A nanobody against an ACT domain-containing protein from Spirosoma

The starting design is a 122-residue nanobody that lies across the target's β-strands, using all three CDR loops and part of its framework. Every structure and binding outcome here is computed, not measured.

Target sequence: MHTSLISSQSDAKELVAHVTYQIAGFDRLNFVSDITNTIPQDEGYTIRALAFEGDGIQASGLLTVQMQEEHRLNGFLVQRLRSVRGMVSVREV

Starting design: EVQLLESGGGEVQPGGSLRLSCAASGFTLSDYFMSWYRQAPGKQREWVSTILRSGSTVYAESVKGRFTISRDNAKNTLYLQMSSLRAEDTAVYYCAKWAGPGLSYGDSIDSWGQGTLVTVKP

A model of the two together, with the target as the first chain:
Amino acid sequence: MHTSLISSQSDAKELVAHVTYQIAGFDRLNFVSDITNTIPQDEGYTIRALAFEGDGIQASGLLTVQMQEEHRLNGFLVQRLRSVRGMVSVREV
Amino acid sequence: EVQLLESGGGEVQPGGSLRLSCAASGFTLSDYFMSWYRQAPGKQREWVSTILRSGSTVYAESVKGRFTISRDNAKNTLYLQMSSLRAEDTAVYYCAKWAGPGLSYGDSIDSWGQGTLVTVKP
Repeated sequence: MHTSLISSQSDAKELVAHVTYQIAGFDRLNFVSDITNTIPQDEGYTIRALAFEGDGIQASGLLTVQMQEEHRLNGFLVQRLRSVRGMVSVREV
Repeated sequence: EVQLLESGGGEVQPGGSLRLSCAASGFTLSDYFMSWYRQAPGKQREWVSTILRSGSTVYAESVKGRFTISRDNAKNTLYLQMSSLRAEDTAVYYCAKWAGPGLSYGDSIDSWGQGTLVTVKP
């Protein structure tokens, strides 16, 4: 009788996603720092890349966050990012 | 009118290199964020890399260290230098122009090229 091979146990902790967000908002003091402070880095989220430019009116850029795959699917970060003061758009790429 | 024309795709062996070009007309390329995206058969379009107006660059994790985005402002042309190519890099590659500052948000990309096919043989 053959037994099913259970390989999923070895991969449970390694279901990790890298998610990149296209972000635009008002160019104001602390806009980017407020974005980075929104990411709960002590709860399994890690900022892997951050590149923003502002022109005095609009700040736009990209943010890459490493997270557990289950966190990506629930939309938690998108909701938090959209709550940052001055945020206009957040789109996962 | 805005046009983006990709070229440089082709067949390559694993571990090989290719340089893609995207000739832009109708706008000054360095005034906008510019991106490369790719789409493998039967899959969703996937972001690859972006170059900001300052020249700063950002890469998807899957290509970091192997691909380099760049531009030549005198030729109004965007490039993607691809190295250490793998079978999973097989896709149609598109260049894309971001919308300018101050636009109401909907889609950040306002123009796409027609694409150039890269095939990495297994």

Numbering is sequential along each chain and follows no antibody scheme. In CDR2, binder Arg53 and Ser54 bond to target Glu53, while binder Thr50, Leu52 and Val58 cover the target patch around Ala51 and Leu62. Binder Phe33 in CDR1 rests beside them, and CDR3 reaches target Gln22, Leu62 and Val88. From the framework, Tyr37 hydrogen-bonds to target Gln22, Trp47 lies against target Thr20 and Val93, and Glu61 meets target His18.

Design 1. S108P replaces a CDR3 serine that hydrogen-bonds to target Gln22. Predicted affinity, with the starting design as reference, is maintained, and the edit is not carried forward. The proline rests against Gln22 instead, while binder Arg53 gains packing with target Glu53 and binder Leu52 leaves target Phe52. These exchanges seem to cancel out.

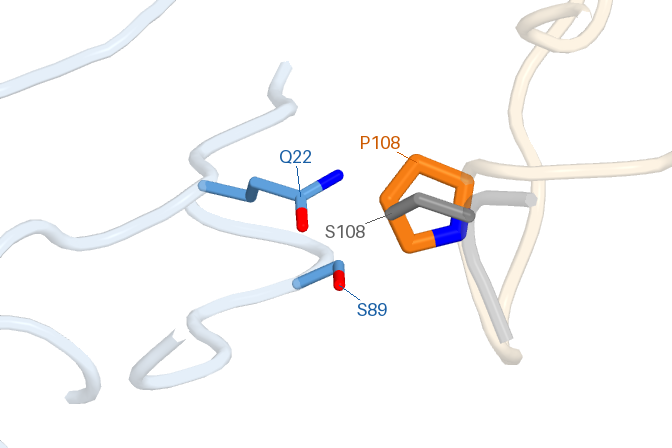
S108P beside target Gln22 and Ser89, with the old side chain in gray, the new one in orange and target residues in blue. These views use one predicted model apiece and draw its polar contacts as dashes; the text goes by what most predictions agree on, which may be fewer bonds.

Design 2. G102N adds an amide side chain to a CDR3 glycine that only grazes target Gln58. I flag it as probably looser in the model than the best design so far, still the starting one. No reliable pose emerges. So faint a contact explains little, though the loop may need a backbone shape that glycine adopts easily.

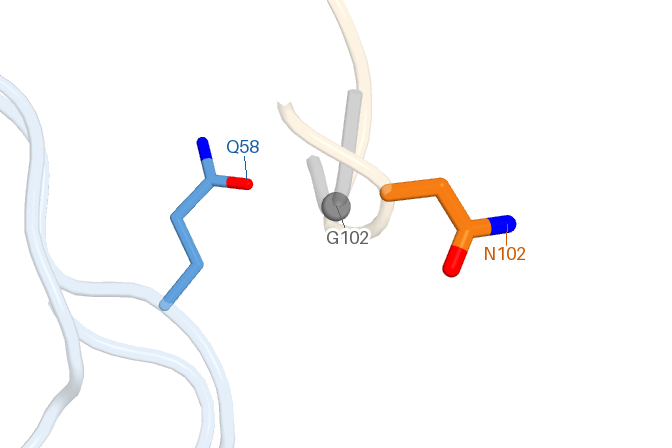
G102N beside target Gln58.

Design 3. R53H+P101Y changes the CDR2 arginine, which makes a salt bridge and a backbone hydrogen bond with target Glu53, and a CDR3 proline that brushes target Asp55 and Gln58. The way I see it, the pair is a loss for predicted binding. The binder cannot be placed with confidence. A shorter, mostly neutral histidine would replace the salt bridge poorly, but the proline edit may also contribute.

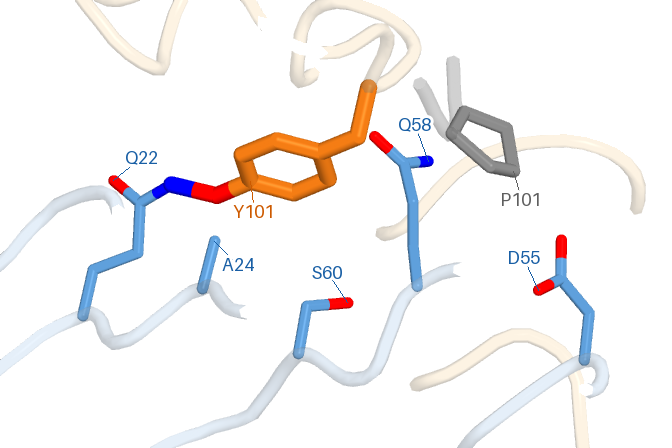
P101Y with target Gln22, Ala24, Asp55, Gln58 and Ser60.

Design 4. R53S alone puts a small, neutral side chain in place of the arginine paired with target Glu53. Predicted affinity decreases sharply against the best design so far. There is no dependable structure to inspect, but the likely cause is that serine has neither the charge nor the reach for the salt bridge.

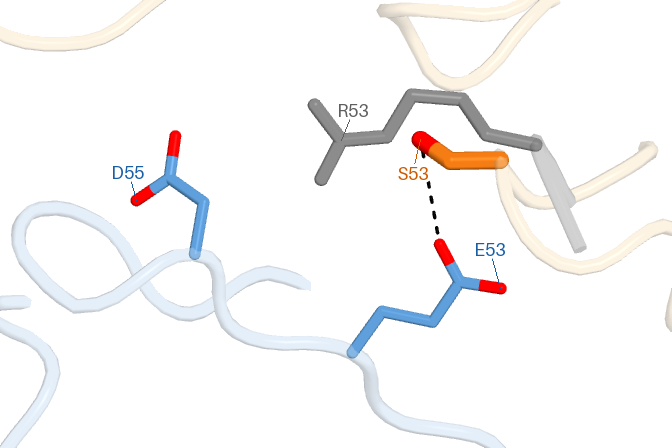
R53S with target Glu53 and Asp55.

Design 5. L52N replaces the CDR2 leucine lying over target Ala51, Phe52 and Glu53. The prediction flags it as probably much looser than the best design so far, and the pose is uncertain. Asparagine is similar in size but polar, so I suspect this patch needs a hydrophobic cover. Burying an amide without bonding partners is costly.

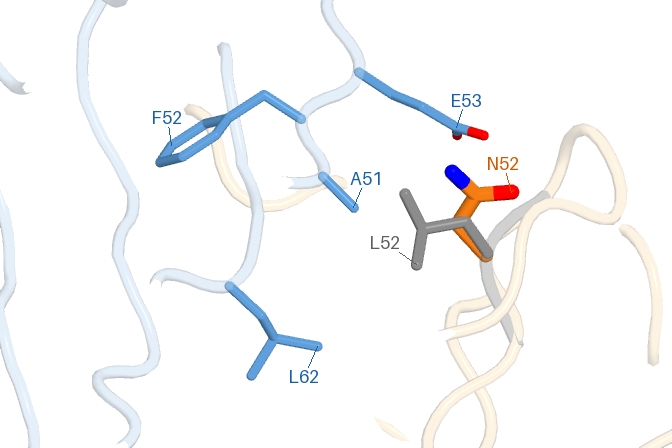
L52N laid onto the earlier design's pose, with target Ala51, Phe52, Glu53 and Leu62.

Design 6. V58T+Y105A alters a CDR2 valine touching target Leu62 and a CDR3 tyrosine touching target Val88. I read the pair as a large loss for predicted binding. No trustworthy pose results. Threonine brings a hydroxyl to a nonpolar contact and alanine removes an aromatic ring, so either edit could be responsible.

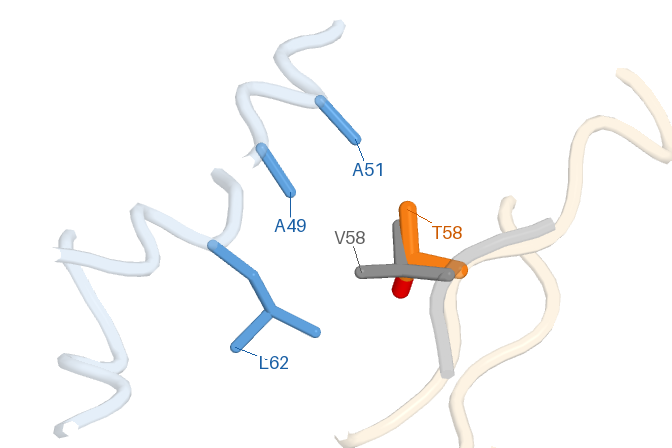
V58T with target Ala49, Ala51 and Leu62.

Design 7. F33Y adds a hydroxyl to the CDR1 ring that sits against target Glu53, Ser60 and Gly61. Predicted affinity increases, and this becomes the best design so far. Binder Tyr33 keeps that packing and hydrogen-bonds to both the side chain and the backbone of target Ser60. The new bonds apparently outweigh what lapses elsewhere: binder Tyr37, Leu52 and Trp98 lose their contacts with target Gln22, Phe52 and Leu62, respectively.

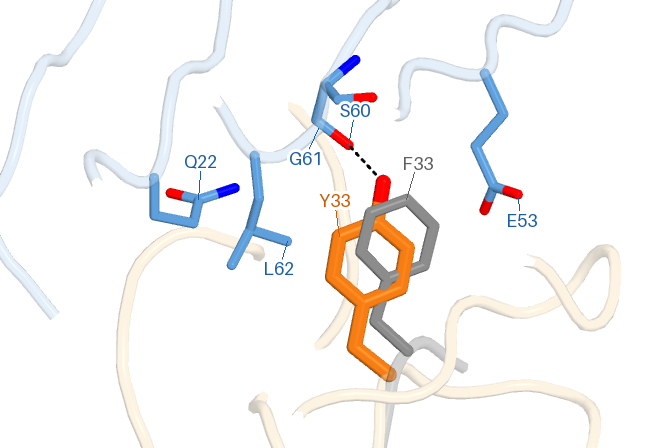
F33Y with target Gln22, Glu53, Ser60, Gly61 and Leu62.

Design 8. A99Y+G100P, added to F33Y, changes neighbouring CDR3 residues that have no lasting contact with the target. I flag the pair as probably much tighter in the model than the best design so far, and both edits are carried forward. Neither new residue settles against the target. Instead, binder Leu52 gains packing with target Leu62, binder Arg53 hydrogen-bonds to target Ser60, and binder Ser54 packs against target Glu53 as binder Tyr33 leaves it. The effect looks indirect, perhaps through a stiffer or reshaped loop, and I cannot assign it to either edit alone.

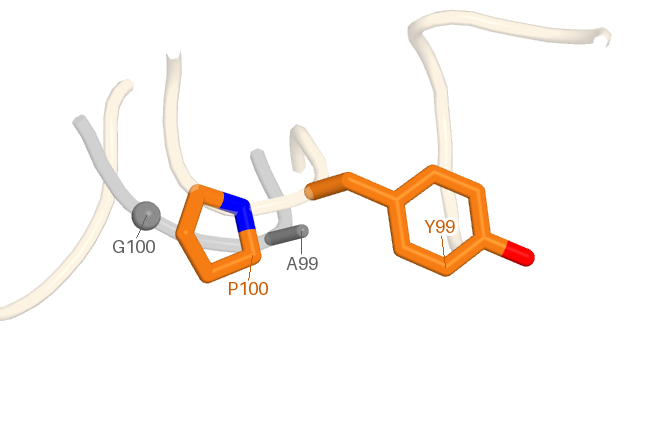
A99Y+G100P, with no target residue close enough to be drawn.

Design 9. T50L+W98S enlarges the CDR2 threonine on target Leu62 and shrinks the CDR3 tryptophan, which now lies against target Gln22 and Val93. As I see it, this is a large loss for predicted binding relative to design 8. The placement is unreliable. Removing the indole may leave a hollow, and leucine may crowd a space that suits threonine.

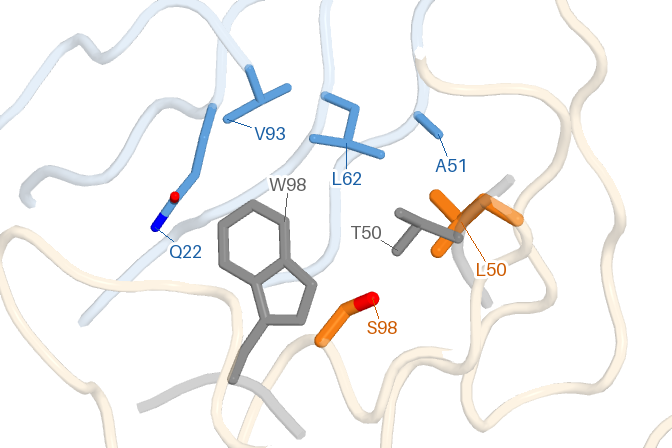
T50L+W98S with target Gln22, Ala51, Leu62 and Val93.

Design 10. Y33N+S54Y replaces the CDR1 tyrosine that packs and bonds with target Ser60 and Gly61, and the CDR2 serine that does so with target Glu53. Computed affinity falls steeply from the best design so far, and the pose shifts. Binder Asn33 still bonds to Ser60 but lacks the ring's packing and the bonds to target backbone. Binder Tyr54 retains packing and a backbone bond with Glu53, without the side-chain bond. Binder Arg53 also loses its salt bridge and its bond to Ser60. New framework contacts with target Gln22 and Leu62 seemingly cannot make up for this disrupted polar network.

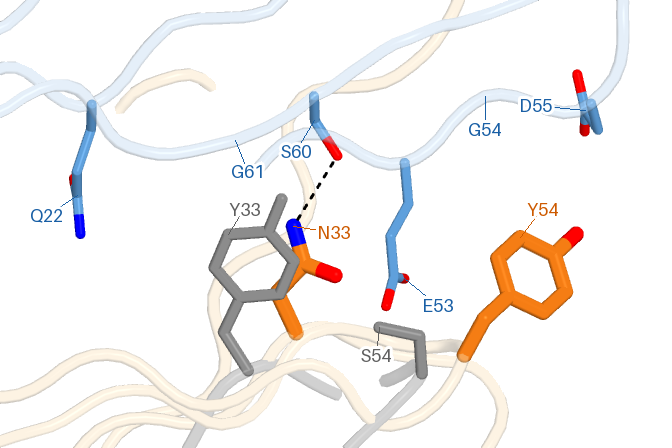
Y33N+S54Y with target Gln22, Glu53, Gly54, Asp55, Ser60 and Gly61.

Design 11. L52I+V58Y changes two CDR2 residues that meet target Leu62, the leucine also covering target Ala51 and Glu53. The prediction marks this as probably far looser than the best design so far, with no settled pose. Both replacements offer nonpolar surface, so shape may be the problem: isoleucine branches nearer the backbone, and tyrosine is much larger than valine.

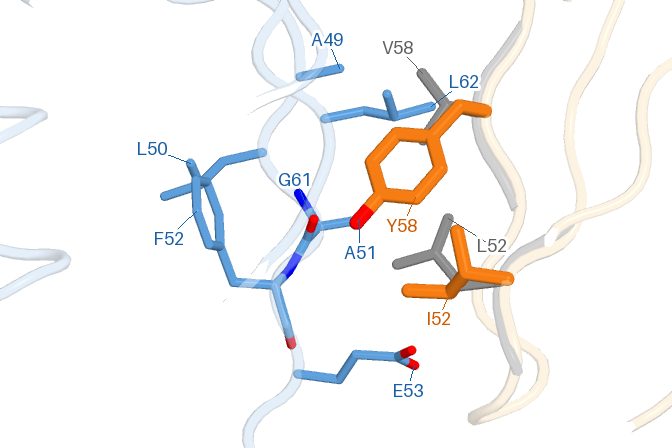
L52I+V58Y laid onto the earlier design's pose, with target Ala49 through Glu53, Gly61 and Leu62.

Design 12. R53G+Y105W removes the arginine side chain bonded to target Glu53 and Ser60, and enlarges the CDR3 tyrosine that now makes a backbone hydrogen bond with target Arg91. To my eye, it is a heavy loss for predicted binding against the best design so far. The new contacts cannot be read reliably. Design 4 suggests that losing the arginine could suffice, which leaves the tryptophan's effect unknown.

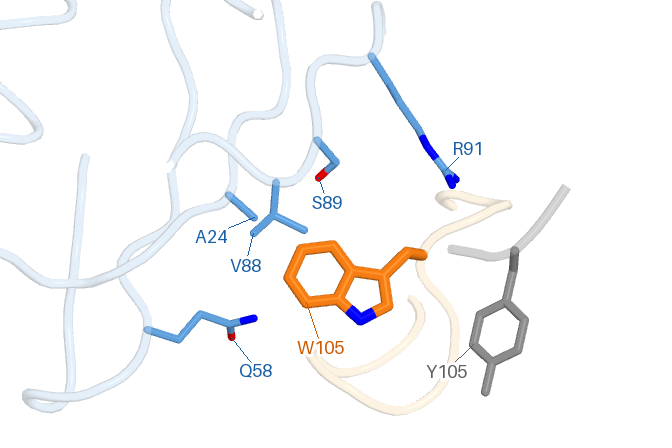
Y105W laid onto the earlier design's pose, with target Ala24, Gln58, Val88, Ser89 and Arg91.

Design 13. S108P returns, with the binder's serine now hydrogen-bonded to target Arg91 rather than Gln22. Predicted affinity, with the best design so far as reference, decreases. Proline has no hydroxyl and only skims Arg91. In design 1 it traded a bond for packing, whereas here it gets almost nothing back, which may explain why the same edit fares differently.

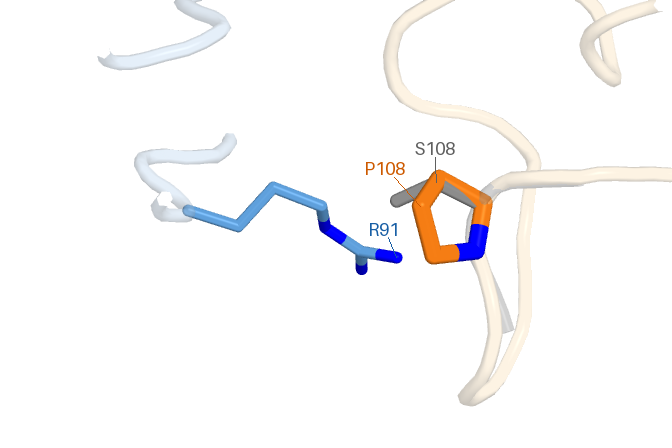
S108P beside target Arg91.

Design 14. Y99P+S108P replaces the same serine along with binder Tyr99, which has no steady partner on the target. I flag the pair as probably much looser in the model than the best design so far. No convincing pose is found. The drop is larger than with S108P alone, hinting that position 99 helps shape CDR3, through either its ring or its backbone.

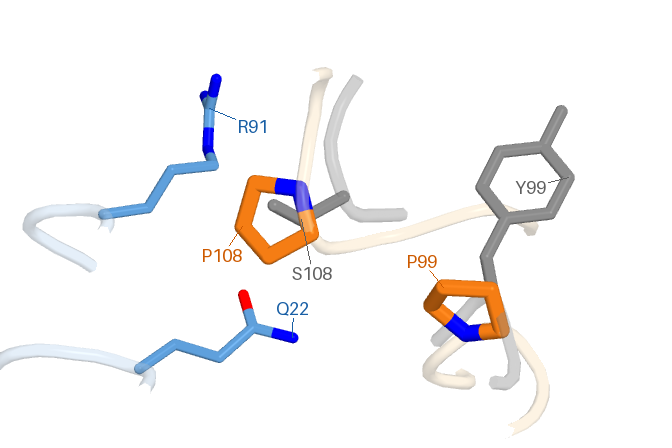
Y99P+S108P with target Gln22 and Arg91.

Design 15. L103S swaps a CDR3 leucine with no persistent target contact for a small polar residue. I take it as a large loss for predicted binding beside the best design so far. Binder Ser103 gains a backbone hydrogen bond with target Arg91, while binder Ser108 loses its bond there. That exchange hardly explains the size of the drop, and the leucine may support the loop from within.

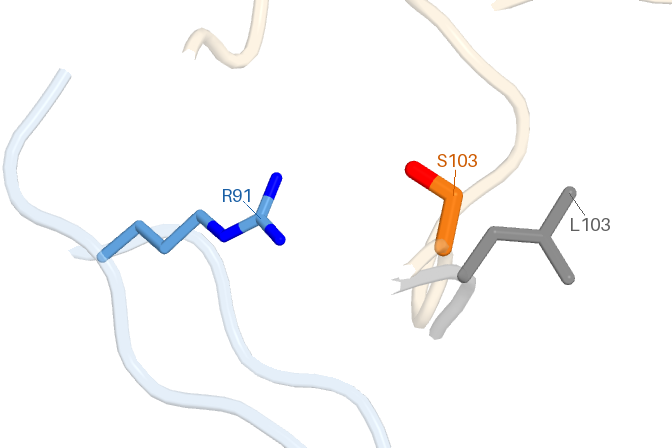
L103S beside target Arg91.

Design 16. G106W+S108E replaces a CDR3 glycine that grazes target Arg91 and the serine bonded to it. Modelled affinity decreases greatly from the best design so far. Binder Trp106 lies against target Gln22, Ala24 and Ser60, with a backbone bond to Gln22, but binder Glu108 scarcely meets Arg91 despite its opposite charge. Other contacts form in CDR1 and CDR3, yet the CDR2 contacts gained in design 8 disappear. I infer that the added surface comes at the cost of a better fit elsewhere.

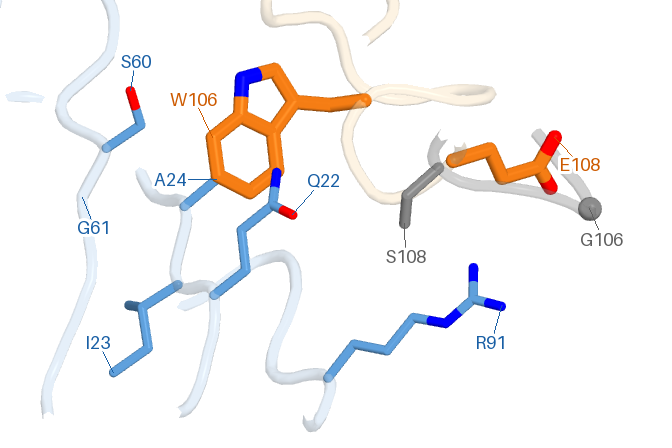
G106W+S108E, with the old binder laid onto the new pose, near target Gln22, Ile23, Ala24, Ser60, Gly61 and Arg91.

The overall best is design 8, carrying F33Y+A99Y+G100P. It is predicted to bind far better than the start, and its interface is modelled with confidence.

Final design: EVQLLESGGGEVQPGGSLRLSCAASGFTLSDYYMSWYRQAPGKQREWVSTILRSGSTVYAESVKGRFTISRDNAKNTLYLQMSSLRAEDTAVYYCAKWYPPGLSYGDSIDSWGQGTLVTVKP

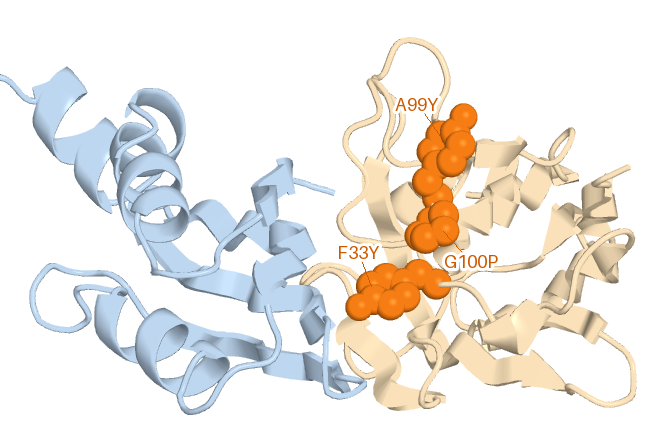
The whole final complex, with the target pale blue, the binder pale orange and the side chains that differ from the start as orange spheres.

Against this target, the predictions favor a polar network beside a closely fitted nonpolar patch. The network needs a hydroxyl-bearing ring, binder Tyr33, over target Ser60 and Gly61, together with a long cation and a small hydroxyl, binder Arg53 and Ser54, at target Glu53. The patch around target Ala51 and Leu62 suits the modest side chains of binder Thr50, Leu52 and Val58. Binder Trp47 and Trp98 supply broad rings over target Thr20, Gln22 and Val93.

In CDR3, the predictions favor Tyr99 with Pro100, and Leu103, although none steadily touches the target, along with Gly102 and a Ser108 hydroxyl for target Arg91. They argue against removing the binder's charge at position 53 or making its leucines at 52 and 103 polar. Added bulk at binder positions 50, 54, 58 and 106 also looks unfavorable, though that evidence comes only from paired edits.